# Side-chain replacements in a nanobody against a glutaredoxin family protein

The target belongs to the glutaredoxin family of small thiol redox proteins.

Target sequence: MADKNVTVYSTQTCPYCKMVKEFLKENGVAFKEVDVAADPKEAEALVARTGQMGVPQIDIDGDVVVGFDKDKLKKKLGL

Starting nanobody (VHH): EVQLVESGGGLVQAGGSLRLSCVASGISVDDMAVAWYRQPPGNERDWVATIDLDTINYADSVKGRFTVSRDNAKNTLYLQMNSLEPEDTATYYCWDINSFIWGQGTLVTVSS

Predicted complex (target, then binder):
């Protein structure tokens, strides 16, 4: 099983971010969290990479899924 | 349908003040994580400020001059801009980070 470096970009009030985190936990996927409202420099770096400010965005080994897209997440995570 | 409408832009002399409004409909401002962005003429969008619950952050270029706030009764977010400089000239947007919704923008022009 290949290790993945997974980062979830979220806010405290984001319901889909909560759903993404629950999905990853249910599938045994370790992840880091970045609160884009609390960490503006990380938010700026994310927008520069993806062109999108909104959350959730899920960085999987440098490949970003925008939004809670379960099918894309499964594919990229090998689930 | 969620909508964000910015207003309050205009022409102001350097050193002046403006207050921008972002009126939300279809969503409560309590449920929003709002970022203010600006796009200077001919340049890319720059982050200005973010407000999420009690967490408020400002870009270094505006810290101490701009203040973001929320009026729940009017379902409106404000960006108070003081000590304006010509470099603050841009179209200002409010954005709900949680829902990927942009406003249409309001133009601020600061003359020297």
């Amino acid at each position: 099983m290949a290790d993945k470096n997974v980062t979830v970009y979220s806010t405290q009030t984001c319901p889909y971010c909560k759903m993404v985190k629950e999905f990853l936990k249910e599938n045994g996927v370790a992840f880091k969290e970045v609160d884009v409202a609390a960490d503006p420099k990380e938010a700026e770096a994310l927008v520069a990479r993806t062109g999108q400010m909104g959350v959730p965005q899920i960085d999987i080994d440098g490949d970003v899924v925008v939004g809670f897209d379960k099918d894309k997440l499964k594919k990229k995570l090998g689930l | 349908e969620v909508q964000l409408v910015e207003s309050g832009g205009g022409l102001v002399q350097a050193g002046g003040s403006l207050r921008l409004s972002c009126v939300a409909s279809g969503i409560s401002v309590d449920d929003m994580a709002v970022a203010w962005y600006r796009q200077p003429p001919g340049n890319e969008r720059d982050w200005v400020a973010t407000i999420d619950l009690d967490t408020i952050n400002y870009a270094d270029s505006v810290k101490g001059r701009f203040t973001v706030s929320r009026d729940n009764a009017k379902n409106t977010l404000y960006l108070q801009m003081n000590s304006l400089e010509p470099e603050d000239t841009a179209t200002y947007y409010c954005w709900d980070i949680n829902s990927f919704i942009w406003g249409q923008g309001t133009l601020v022009t600061v003359s020297s």

The site spans target residues Thr11 to Cys14, Asp35 to Ala38 and Gln52 to Pro56, with Val66, Gly67 and the helix bearing Pro40 alongside. Numbering is sequential along each chain, without an antibody scheme.

All structures and binding effects here are computed, not measured. Each step is compared with the parent, the best design up to that point.

## Step 1: N98K

N98K is predicted to bind much more weakly and is dropped. The binder's Asn98, in CDR3, hydrogen bonds to target Thr11 and Thr13 and rests against Cys14. Lysine gives no reliable pose, probably because its long, charged side chain cannot reproduce the short amide's bonds.

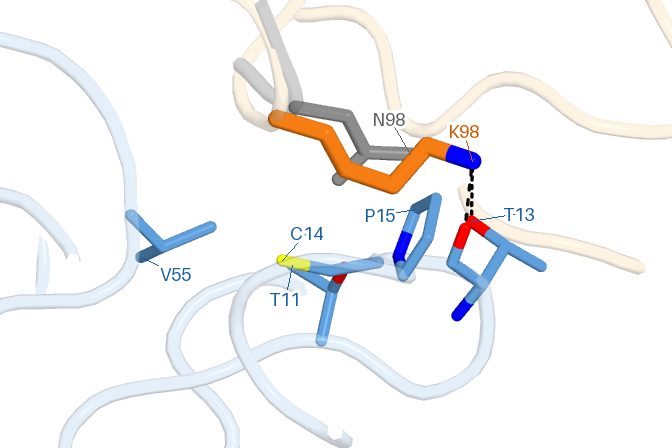
N98K near target Thr11, Thr13 and Cys14, with the old side chain gray, the new one orange and target residues blue. Only one of the repeated predictions is pictured each time, with dashes for its possible hydrogen bonds; the description keeps to bonds found in a majority of the models.

## Step 2: N57M/F100I

N57M/F100I ranks lower, so the parent stays. Binder Asn57 in CDR2 hydrogen bonds to the target's Ala37 backbone and touches Pro40, while Phe100 in CDR3 covers target Gly54, Val55 and Val66. The variant's placement is uncertain, and either the missing amide or the missing ring could be responsible.

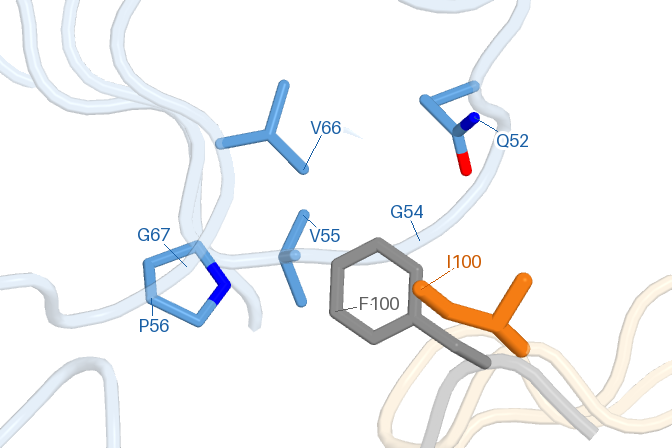
F100I beside target Gly54, Val55 and Val66.

## Step 3: N98W

With N98W, computed binding falls sharply, and the parent is kept. No dependable pose emerges. The indole is presumably too bulky for the place Asn98 occupies between the target's Thr11 and Thr13.

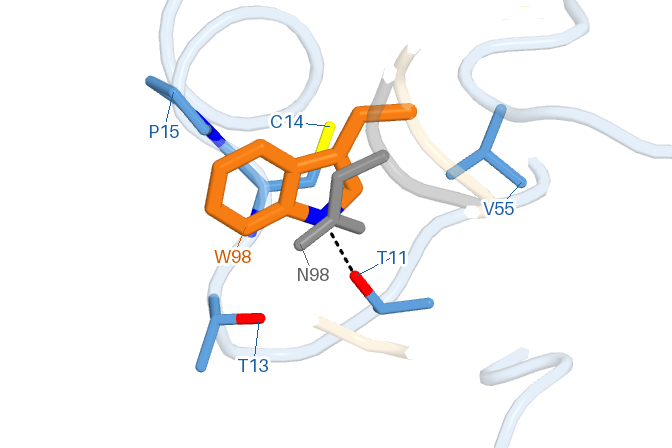
N98W beside target Thr11, Thr13 and Cys14.

## Step 4: T50I/S99N

T50I/S99N is a better predicted binder and becomes the parent. In CDR2, Ile50 keeps threonine's contact with target Ala37 and adds Val36. CDR3 position 99 makes no lasting target contact as serine or asparagine.

Elsewhere, binder Asp52, Thr55 and Ile97 gain packing on target Thr13, Ala37 and Thr11, respectively, while Ile97 loses its packing on Val55. Neither replacement can be credited alone.

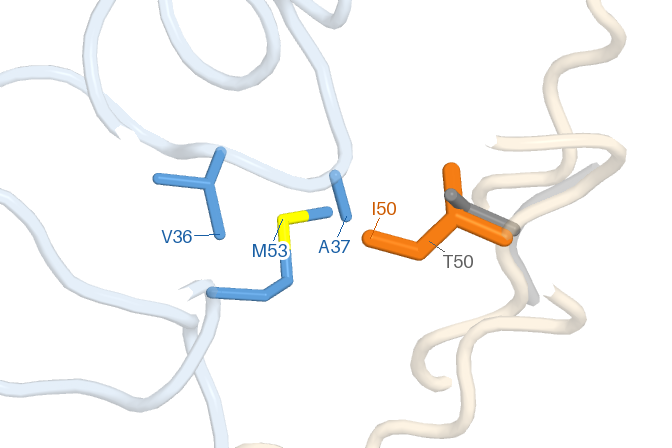
T50I beside target Val36 and Ala37.

## Step 5: L53T/I97F

The calculation strongly disfavors L53T/I97F, which is discarded. Binder Leu53 in CDR2 lies against target Gln12 and Thr13. Ile97 in CDR3 touches target Thr11 and Met53 and shares a backbone hydrogen bond with Val55. Shrinking one side chain while enlarging the other leaves no trustworthy pose, and their effects cannot be separated here.

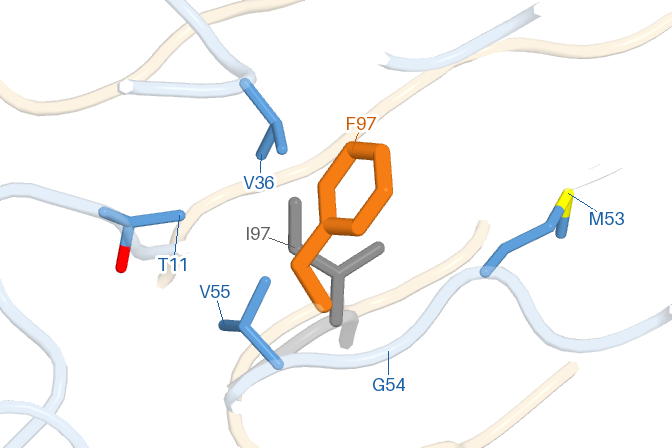
I97F near target Thr11, Met53 and Val55.

## Step 6: W95F

W95F is predicted to bind much more tightly and is carried forward. Binder Trp95 in CDR3 touches target Met53, whereas Phe95 reaches Gly54 as well. The binder's framework Trp102 now meets Met53, and Ile97 regains packing on Val55 while leaving Thr11 and Met53. Binder Ile50 loses target Val36.

The smaller ring may let CDR3 settle more snugly on this target loop, where glycine leaves the backbone accessible.

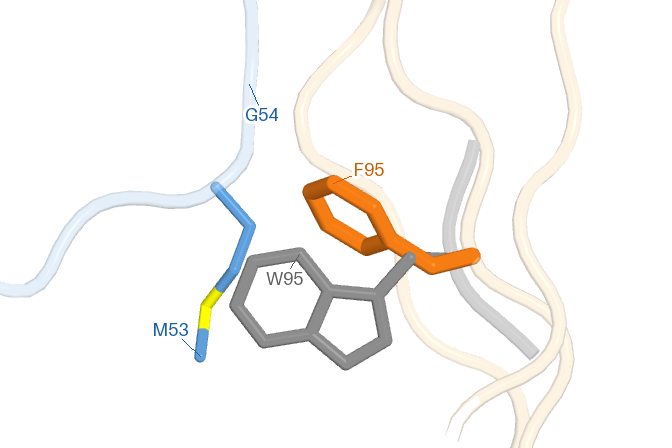
W95F beside target Met53 and Gly54.

## Step 7: F100M

Computed binding is essentially unchanged by F100M, so the parent retains Phe100. Methionine preserves the contacts with target Gly54, Val55 and Val66 and adds Gln52. A flexible, nonpolar chain apparently covers this patch about as well as a ring.

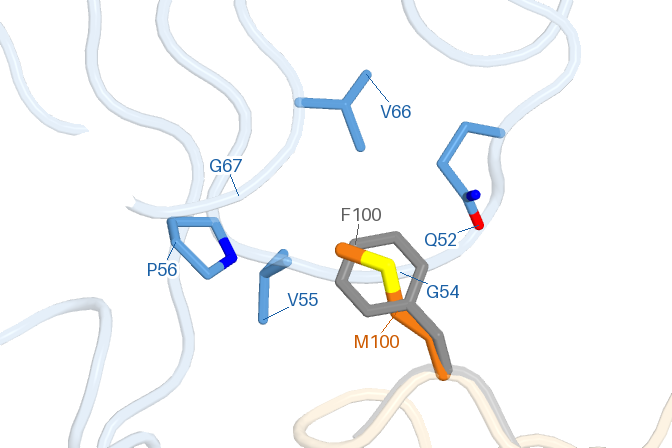
F100M among target Gln52, Gly54, Val55 and Val66.

## Step 8: F100L

F100L is a far poorer predicted binder and is set aside. Leucine keeps target Gly54 but loses Val55 and Val66, although binder Ile50 recovers target Val36. Hydrophobicity alone seems insufficient: leucine probably lacks the reach of phenylalanine or methionine.

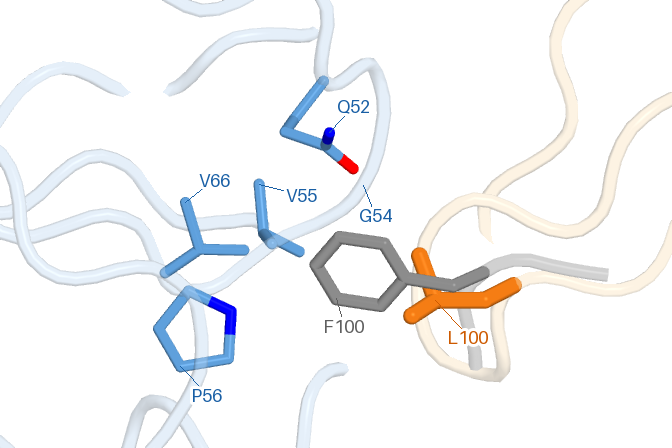
F100L near target Gly54, Val55 and Val66.

## Step 9: I97F

I97F ranks far lower, and Ile97 stays. Phenylalanine retains the packing on target Gly54 and Val55 and the backbone bond to Val55, and adds Val36. Binder Thr55 gains a hydrogen bond to target Gln12, while binder Asp52 loses packing on Thr13. These contacts do not explain so large a drop, though the ring may crowd the interface.

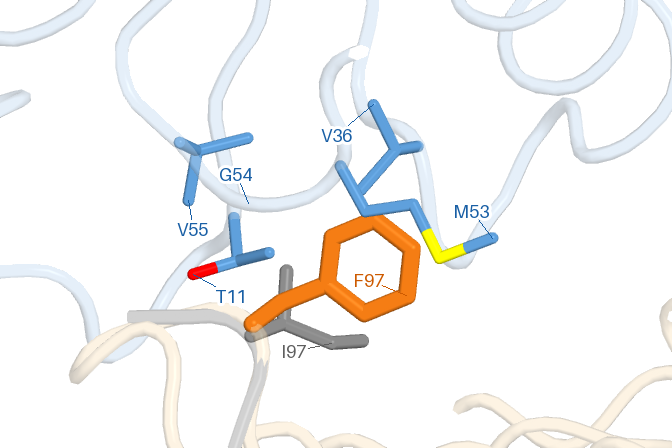
I97F among target Val36, Gly54 and Val55.

## Step 10: I50T

Computed binding goes up with I50T, giving a new parent that still carries Phe95 and Asn99. Both isoleucine and the restored threonine touch target Ala37, and binder Asp52 now packs there too. The smaller residue may let CDR2 sit closer in this background. Whether Ile50 helped before Phe95 arrived remains unknown.

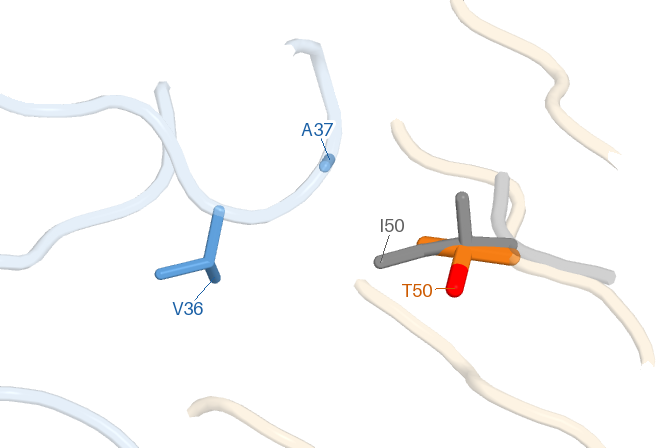
I50T beside target Val36 and Ala37.

## Step 11: N57D/N98F

N57D/N98F is heavily disfavored by the calculation and is not kept. No convincing pose is found. Aspartate puts a charge where binder Asn57 bonds to the target's Ala37 backbone. Phenylalanine cannot supply Asn98's hydrogen bonds to target Thr11 and Thr13, which in this parent include the Thr13 backbone. Earlier results at position 98 suggest that this loss could suffice.

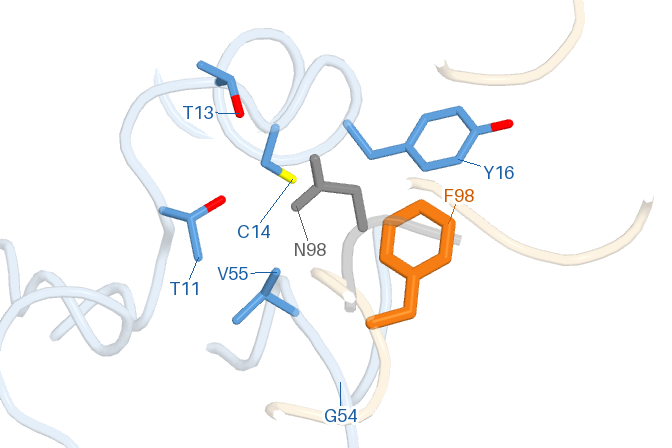
N98F near target Thr11, Thr13 and Cys14.

## Step 12: T55F/F100L

Predicted binding drops steeply for T55F/F100L, leaving the parent in place. Binder Thr55 in CDR2 sits against target Ala37 and Ala38, and Phe100 spans Gly54, Val55 and Val66. The variant cannot be placed with confidence. Since F100L alone was costly in step 8, this says little about Phe55.

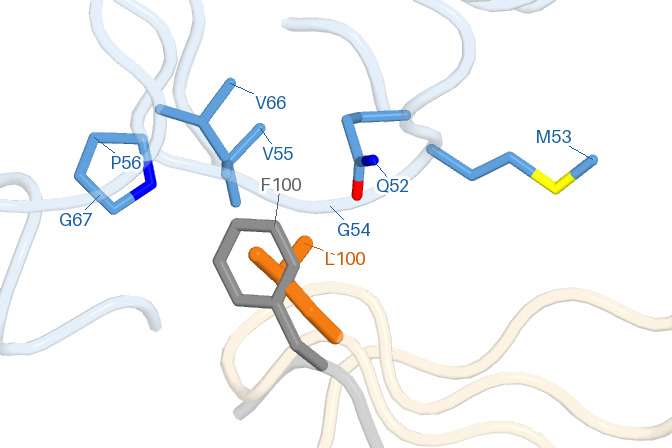
F100L near target Gly54, Val55 and Val66.

## Step 13: L53M/T55S

L53M/T55S ranks much lower and is dropped. The binder's new methionine keeps leucine's contacts with target Gln12 and Thr13, but Ser55 only grazes Gln12, Ala37 and Ala38. Losing threonine's methyl group plausibly loosens packing on the alanines, although neither replacement is tested alone.

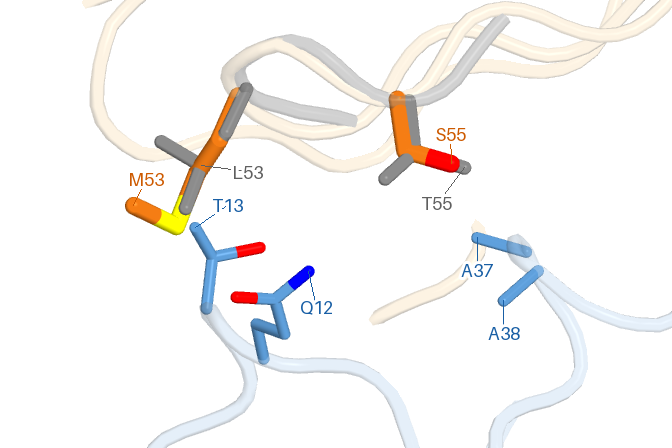
L53M/T55S beside target Gln12, Thr13, Ala37 and Ala38.

## Step 14: N98L

N98L is predicted to bind far more weakly, so Asn98 remains. Leucine is close to asparagine in size but cannot hydrogen bond through its side chain to target Thr11 and Thr13, and the pose becomes unreliable. This suggests that the position needs polar groups as well as a compact shape.

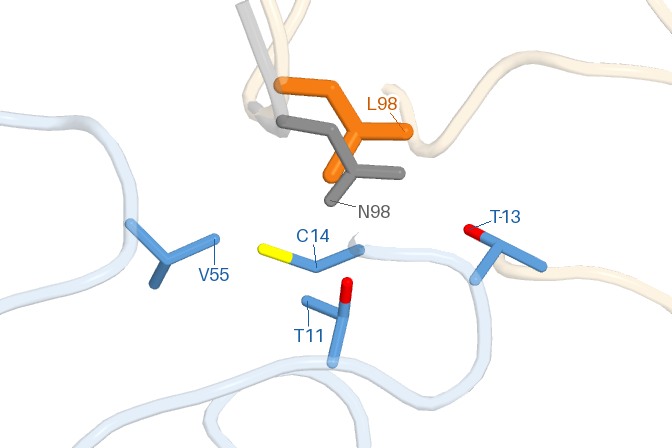
N98L beside target Thr11, Thr13 and Cys14.

## Step 15: F100R

F100R is a poorer predicted binder, and the parent stands. Arginine touches target Gly54 but gives up Val55 and Val66. It has the length, but its charged tip probably suits these valines poorly. The contacts do not show why it costs less than leucine did.

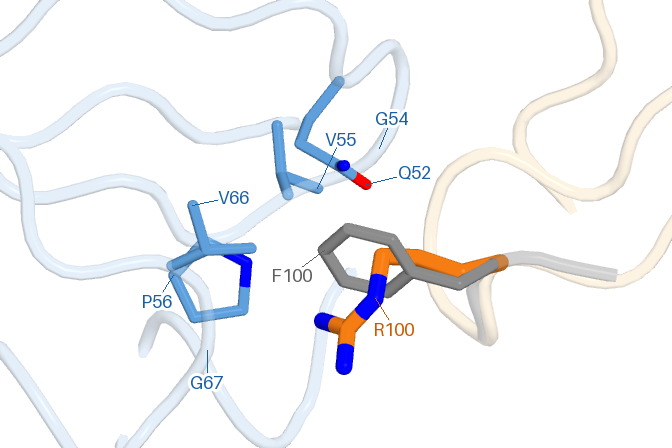
F100R near target Gly54, Val55 and Val66.

## Step 16: F95T/F100H

F95T/F100H sends computed binding far down and is discarded. Binder Thr95 has no persistent contact, giving up target Met53 and Gly54. His100 keeps Gly54 and hydrogen bonds to the Val55 backbone, but loses packing on both valines. Binder Ile97 leaves target Gly54, while binder Thr55 gains a hydrogen bond to Gln12. The new bonds apparently cannot offset the combined loss of nonpolar packing.

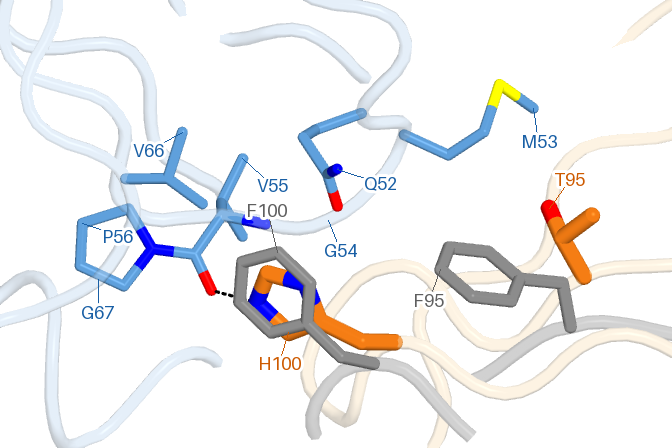
F95T/F100H near target Met53, Gly54, Val55 and Val66.

## The resulting design

The best design comes from step 10 and differs from the start by W95F/S99N. It ranks far higher than the starting nanobody, with a confidently predicted interface.

Final sequence: EVQLVESGGGLVQAGGSLRLSCVASGISVDDMAVAWYRQPPGNERDWVATIDLDTINYADSVKGRFTVSRDNAKNTLYLQMNSLEPEDTATYYCFDINNFIWGQGTLVTVSS

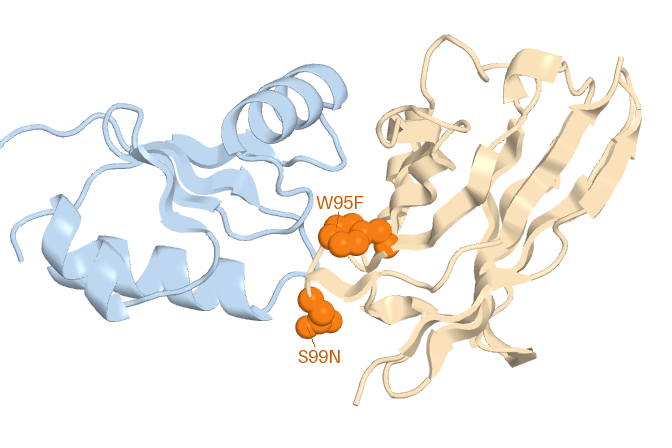
The final complex, with the target pale blue, the binder pale orange and side chains that differ from the start as orange spheres.

## What this target wants

The predictions favor a compact polar residue against target Thr11 and Thr13. Binder Asn98 fills that role, and every variant with a long charged, aromatic or aliphatic residue there loses a reliable pose.

Along target Met53 to Val55, they favor well-fitted nonpolar side chains: phenylalanine over tryptophan at binder position 95, isoleucine over phenylalanine at 97, and phenylalanine or methionine at 100 to reach Val66. Leucine and arginine at 100 are disfavored. Binder Tyr37 and Trp102 add framework packing on target Met53.

In CDR2, threonine is preferred to isoleucine at 50 once Phe95 is present. Binder Asp52 hydrogen bonds to target Gln12 and Thr13 despite the like charge of nearby Asp35, but is never varied. Binder Leu53, Thr55 and Asn57 are reasonable to keep, though they are changed only in pairs, and Asn99 has no demonstrated role of its own. Overall, the calculations argue against adding bulk merely to gain contacts, or trading nonpolar packing for extra hydrogen bonds.